The starting design is a 75-residue minibinder that lays two helices against a largely helical face of its target, a DUF2867 domain-containing protein from Pseudodesulfovibrio.

Target: MTNDSTDDAFAEIVKAIGKIDYYHVKTVESPATLREFVTNCLAYMPGWMRFLYRVREYFVLMLGTRQDEIPRQLPMSPQDLSFTPGDPGSFFTVLAGKENLYWLGEAKDDMIAGCLGMVCEPTQHGTNRFHVVTTATYLRWTARIYFNVIRPFHHLVIHCMTRHALKQLPE

Starting binder: QSLIELLKEFMKAVKELYEEWKKAREEGEDPDPDDEDEYYSMVLGLETILIILAKAGNPDLAKLLADFLKELLAQ

Structure prediction before any mutation:
Amino acid sequence: MTNDSTDDAFAEIVKAIGKIDYYHVKTVESPATLREFVTNCLAYMPGWMRFLYRVREYFVLMLGTRQDEIPRQLPMSPQDLSFTPGDPGSFFTVLAGKENLYWLGEAKDDMIAGCLGMVCEPTQHGTNRFHVVTTATYLRWTARIYFNVIRPFHHLVIHCMTRHALKQLPE
Amino acid sequence: QSLIELLKEFMKAVKELYEEWKKAREEGEDPDPDDEDEYYSMVLGLETILIILAKAGNPDLAKLLADFLKELLAQ
Repeated sequence: MTNDSTDDAFAEIVKAIGKIDYYHVKTVESPATLREFVTNCLAYMPGWMRFLYRVREYFVLMLGTRQDEIPRQLPMSPQDLSFTPGDPGSFFTVLAGKENLYWLGEAKDDMIAGCLGMVCEPTQHGTNRFHVVTTATYLRWTARIYFNVIRPFHHLVIHCMTRHALKQLPE
Repeated sequence: QSLIELLKEFMKAVKELYEEWKKAREEGEDPDPDDEDEYYSMVLGLETILIILAKAGNPDLAKLLADFLKELLAQ
């Protein structure tokens, strides 16, 4: 059973996104703060993820849609993370957030809007339960085909990203 | 970092994921519906990436990925 603050965070995330065509939640536990966890996740950009981004670029160009910026590795401290709507966070634009409760970012082009949300739920053992929310909103019919094809690799991304964030814990 | 190096890193990551799914199945765990969907669609996803690479002017990389897929599924 989640507490009222956690339920409110999920509700705010759903409200901020609006229409959701794909929704997935992965839950992990970490002693990290929300800022540390999100920053570590956003910093994760290994070569295999860059390959997937190159493939996406080819696909977007083949369909004639507008191409957003290529993901960059950003040296970012937890202090640099913004919770203010409209501010940047790596390749995401912040949609919403509240310190120590949740962070929500959007990466959008003409075909698909993808959102990454992180909800922090304190445990009884001095750690935090992080609910990693990923969504997709199909802006064109081709997005449904594209996302269903890349979905297993998206789950690979979330799996590896969260595992990486768990390894980057401060002493 | 060249595209072939990125592809090789990708194939390594895919193999690790496949082996995790295979191990879970061999241990007799009930399939998670999300895991089953991703396992089923992985081949289609790899074939789609192969086609994208070929059409973007990378037929040698597409062949490398095709050979990888054959080896992966022959296990």

The binder's first helix covers target W48 and F51 and reaches R163, while its second runs from target H155 past F153 to Y58 and M62. All structures and binding effects here are computed, and however plausible, none has been measured.

The first candidate combines E20F, L53P and A56P. Binder E20 forms a salt bridge with target R163, L53 rests on target F51 and Y58, and A56 meets that same tyrosine. By the model, it is far less likely to bind. No reliable pose emerges, perhaps because two prolines disrupt the second helix while a charge pair is also lost.

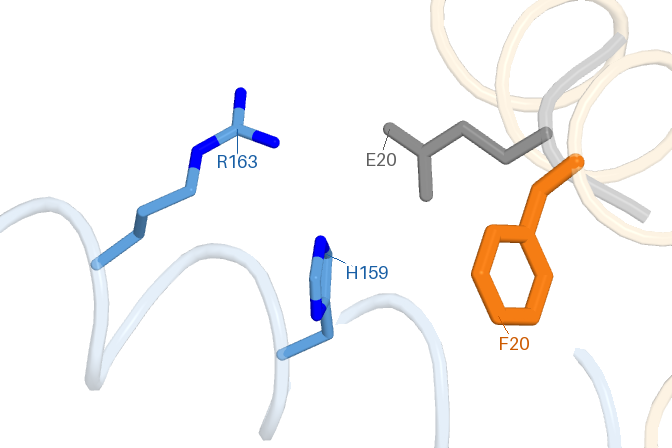
E20F laid onto the earlier pose near target H159 and R163, with the old side chain gray, the new orange and target residues blue. Only one of the repeated predictions is pictured each time, with dashes for its possible hydrogen bonds; a bond that most other predictions lack is treated as absent in the text.

Next come L6Q, A13P and I49L. Binder L6 lies against target G47, R50, F51 and R54, A13 against W48, and I49 against F51, V55 and F153. This is a much poorer predicted binder, with no dependable placement. A mid-helix proline, lacking a backbone hydrogen-bond donor, is the natural suspect.

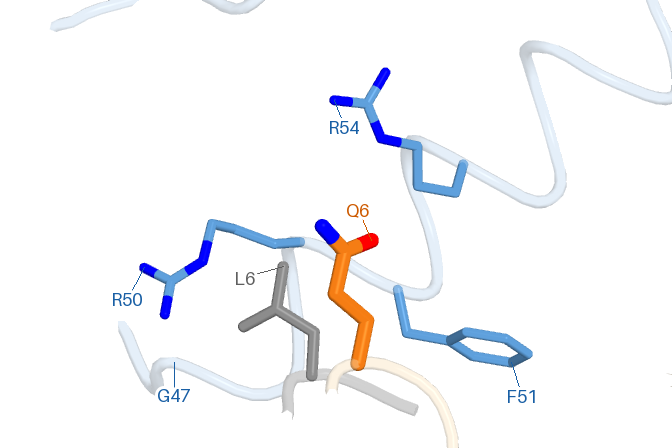
L6Q beside target G47, R50, F51 and R54.

L3F and L7F enlarge two binder leucines that touch target F51, with L3 also reaching R54 and Y58. Predicted binding falls sharply, and the model cannot settle on a pose. Two new rings may crowd each other around F51.

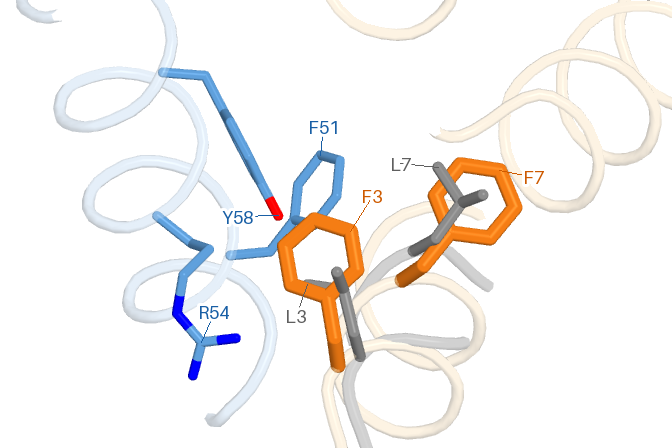
L3F and L7F with target F51, R54 and Y58.

Another candidate joins L3F with M42L and I49M. Binder L3 and I49 both meet target F51, while M42 only grazes target P152 and F153. The result is a better predicted binder and becomes the running best. Binder F3 and M49 keep their predecessors' partners, and L42 now sits properly on target P152 and F153. A closer hydrophobic fit is plausible, though the three swaps share the credit.

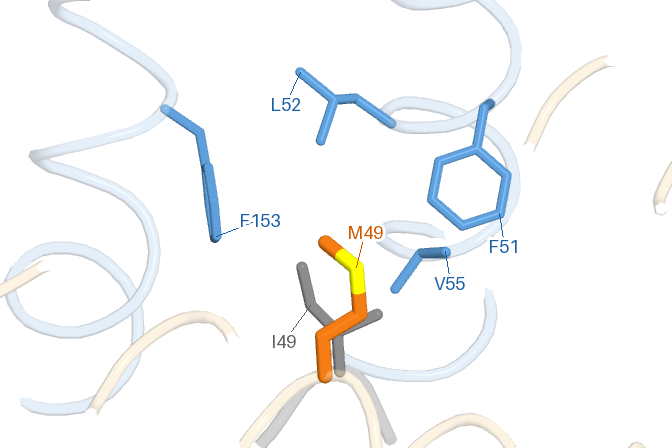
I49M among target F51, L52, V55 and F153.

F10K and M49F alter central residues: binder F10 contacts target W48, F51, L52 and F153, and M49 contacts F51, V55 and F153. The model finds binding far less likely and offers no trustworthy pose. Burying lysine's charge among these greasy groups is probably costly, and a rigid ring at 49 may add strain.

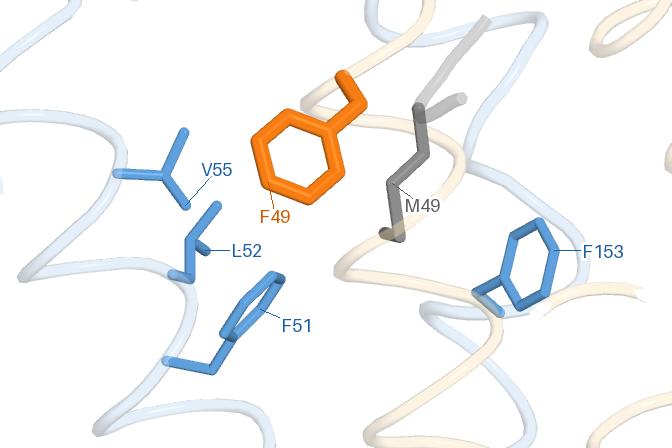
M49F among target F51, L52, V55 and F153.

L6V, L7I and E20D follow. Binder L6 touches target G47, R50 and F51, L7 touches F51, and E20 pairs with R163. This is about as good a predicted binder as the running best, which stays. The pose shifts: binder V6 trades target R50 for W48, I7 loses steady contact, and D20 keeps the salt bridge while hydrogen-bonding to target H159. Gains and losses seem to cancel.

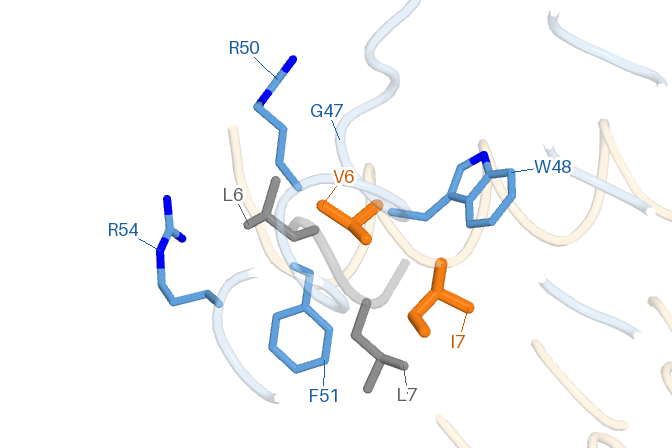
L6V and L7I near target G47, W48, R50, F51 and R54.

L6Q is now paired with E38L. Binder L6 lies on target G47, R50 and F51, while E38 touches P152 and H155 and forms a salt bridge with R151. By the model, this candidate is more likely to bind, and both swaps carry forward. Binder Q6 keeps the leucine's contacts and adds a hydrogen bond to target R54, so an amide may suit this arginine-lined edge. Binder L38 retains only target P152, which suggests the salt bridge is dispensable.

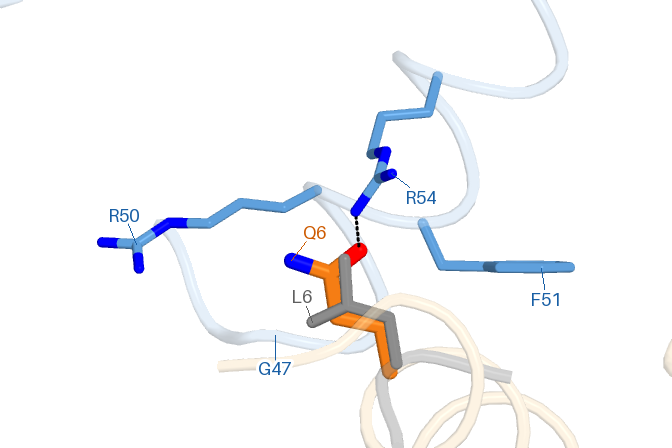
L6Q beside target G47, R50, F51 and R54.

D37E and N58E fall in binder loops, where D37 has no lasting target contact and N58 just brushes target Y58. Binding is about as likely as before, by the model, and the running best stands. Neither glutamate engages the target, which probably explains the indifference.

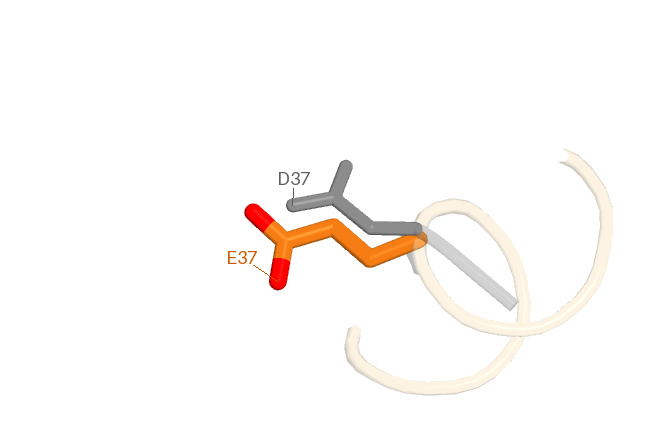
D37E, with no target residue close enough to draw.

Then come E9F and F10Y. Binder E9 leans on target W48 and hydrogen-bonds to the backbone of G47 and W48, while F10 fills the W48, F51, L52 and F153 patch. This makes a far poorer predicted binder, without a credible pose. Phenylalanine cannot supply those hydrogen bonds, and tyrosine may push a hydroxyl into nonpolar surroundings.

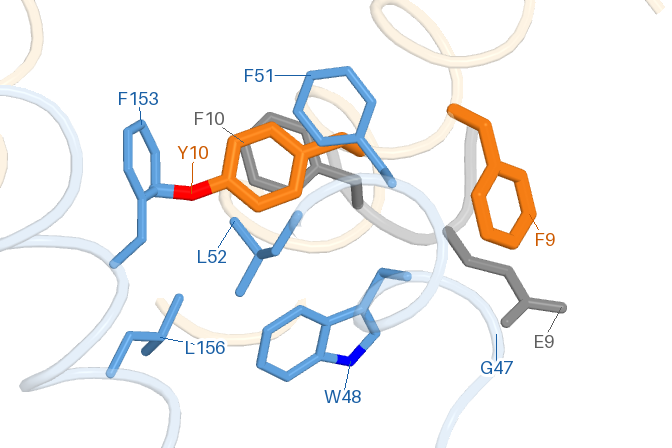
F10Y and E9F with target G47, W48, F51, L52, F153 and L156.

L7F is combined with D37E. Binder L7 touches target F51, and D37 has no regular partner. The candidate is less likely to bind, by the model. Binder F7 still meets target F51 and E37 gains a salt bridge to R151, but binder F3 loses target Y58 and Q6 loses R50 and R54. Since D37E appeared harmless earlier, the larger ring is the likelier cause.

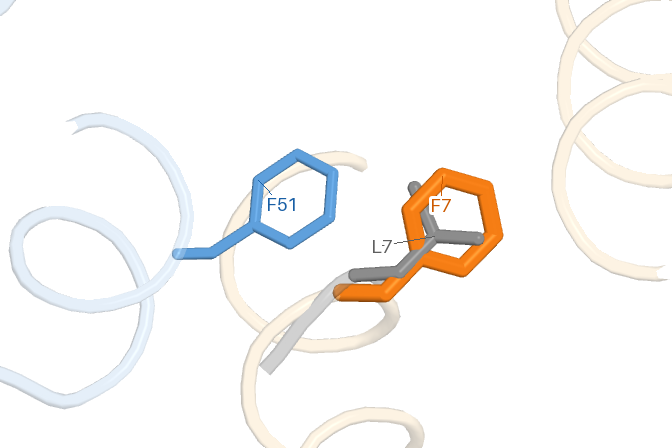
L7F against target F51.

A13G and D35N are small changes, at binder A13, which touches target W48, and D35, which hydrogen-bonds to target H155. Predicted binding drops steeply, and no pose is convincing. Glycine removes a methyl group and tends to loosen helices, while asparagine removes the loop residue's charge; either could matter.

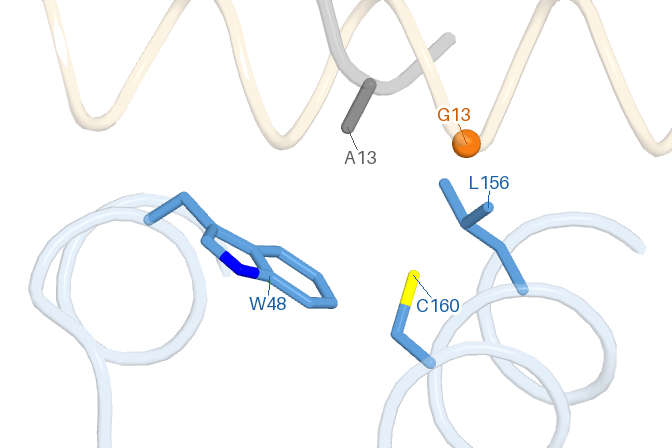
A13G near target W48, L156 and C160.

The next swaps are Q1H, F3I and D32T. Binder F3 spans target F51, R54 and Y58, whereas Q1 skims G47 and R54, and D32 skims H24. A much poorer predicted binder results. Binder I3 holds only target R54, H1 and T32 make no steady contact, and Q6 loses its hydrogen bond to R54. Isoleucine may lack the reach to bridge the two target rings.

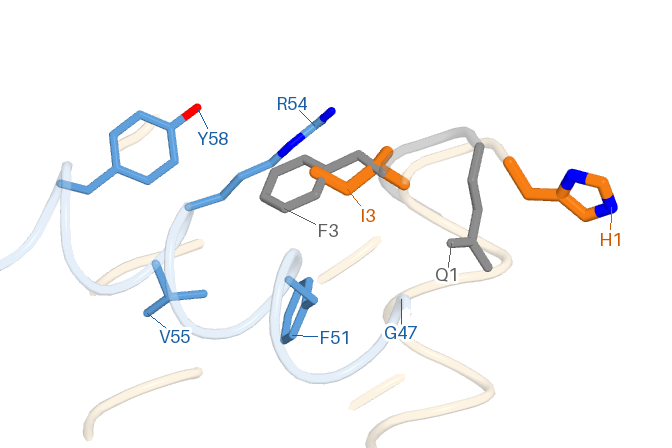
F3I and Q1H near target G47, F51, R54, V55 and Y58.

A13V and T48V introduce valines where binder A13 touches target W48 and T48 touches target V149. This candidate is a better predicted binder and takes over as the running best. Binder V13 reaches target L156 as well as W48, and V48 stays on V149 with a methyl replacing the hydroxyl. Both plausibly improve hydrophobic packing, though neither is tested alone.

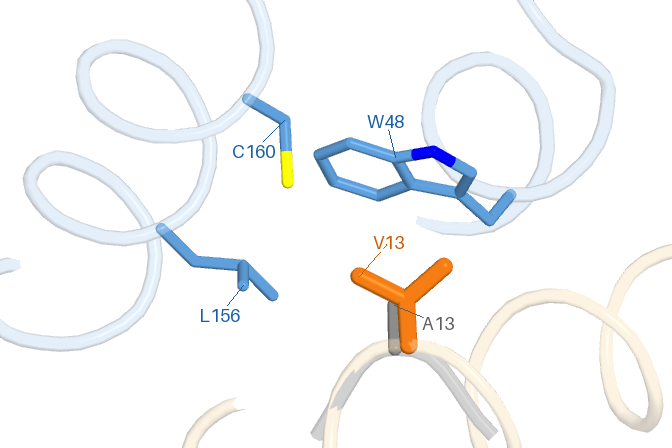
A13V near target W48, L156 and C160.

L7F is tried with A24K. Binder L7 still rests on target F51, and A24 makes no consistent contact. The model makes this one less likely to bind. Binder K24 finds no partner, F7 stays on target F51, and binder F3 again loses target Y58. The repetition suggests that a ring at 7 displaces its neighbor.

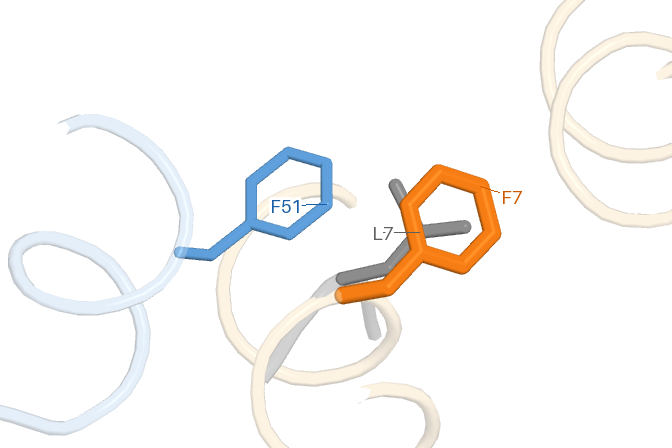
L7F against target F51.

V13L, L42V and I52Y resize three contacts: binder V13 on target W48 and L156, L42 on P152 and F153, and I52 on V55, Y58, F59 and M62. The outcome is a far poorer predicted binder that the model cannot place reliably. Overfilling two sites while underfilling another is one possible reason.

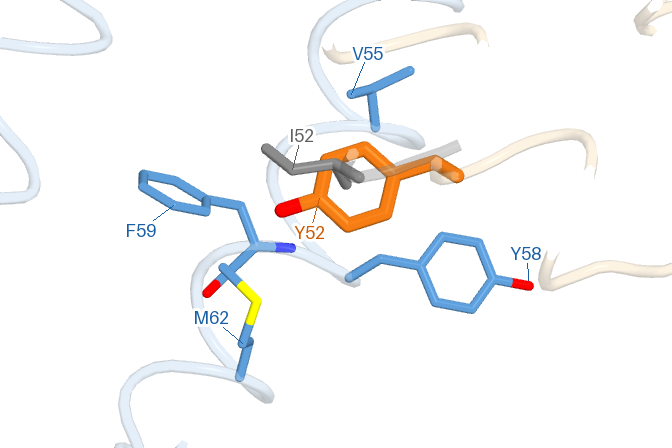
I52Y among target V55, Y58, F59 and M62.

L7Y, E36Y and I52W add aromatic rings. Binder L7 contacts target F51, E36 lightly touches R151, and I52 nestles among V55, Y58, F59 and M62. Binding is less likely, by the model. Binder Y7 keeps target F51, Y36 has no steady partner, and W52 retains only target F59 and M62. Binder F3 loses target Y58, and V13 and L17 lose L156, suggesting that the extra bulk unseats the helices.

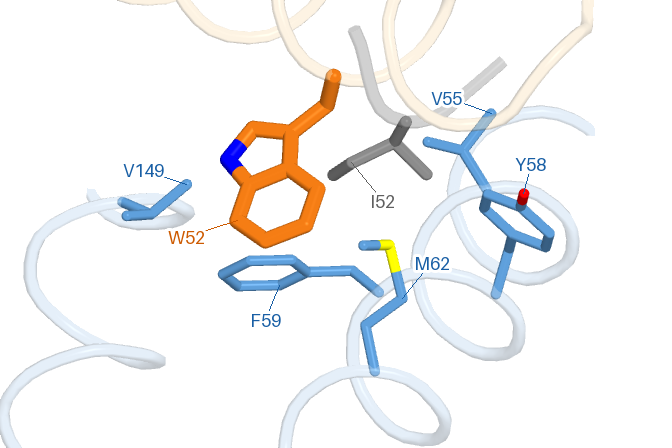
I52W near target V55, Y58, F59, M62 and V149.

The overall best carries L3F, L6Q, A13V, E38L, M42L, T48V and I49M. It is a far better predicted binder than the start, with a confidently modelled interface.

Final binder: QSFIEQLKEFMKVVKELYEEWKKAREEGEDPDPDDEDLYYSLVLGLEVMLIILAKAGNPDLAKLLADFLKELLAQ

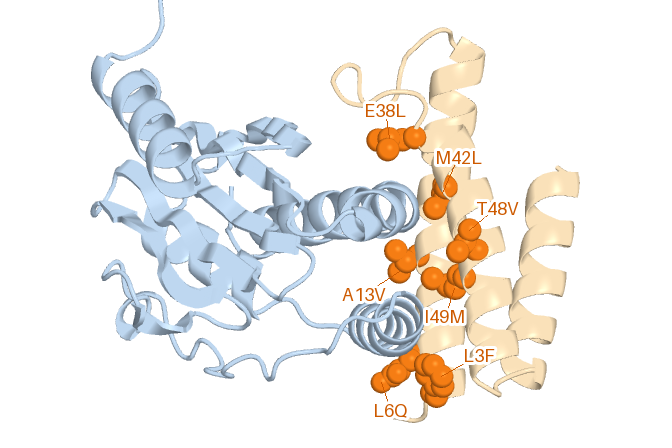
The final complex, with the target pale blue, the binder pale orange and the changed side chains as orange spheres.

For this target, the predictions favor closely fitted nonpolar side chains over its W48, F51 and F153 patch: binder phenylalanine at 10, methionine at 49, and leucine at 7, 42 and 46. Flanking these, binder F3 and I52 cover target Y58, while compact valines at 13 and 48 meet target L156 and V149, respectively. At the rim, the favored designs keep polar groups: binder Q6 beside target R50 and R54, E9 at the G47 and W48 backbone, an acid at 20 for target R163, and D35 by target R151 and H155.

The predictions disfavor helical prolines, glycine at binder position 13, charge or a hydroxyl at 10, isoleucine at 3, and aromatic rings at 7, 49 or 52. Every swap comes with companions, so these preferences are inferences, with the warning against a ring at 7 the best supported.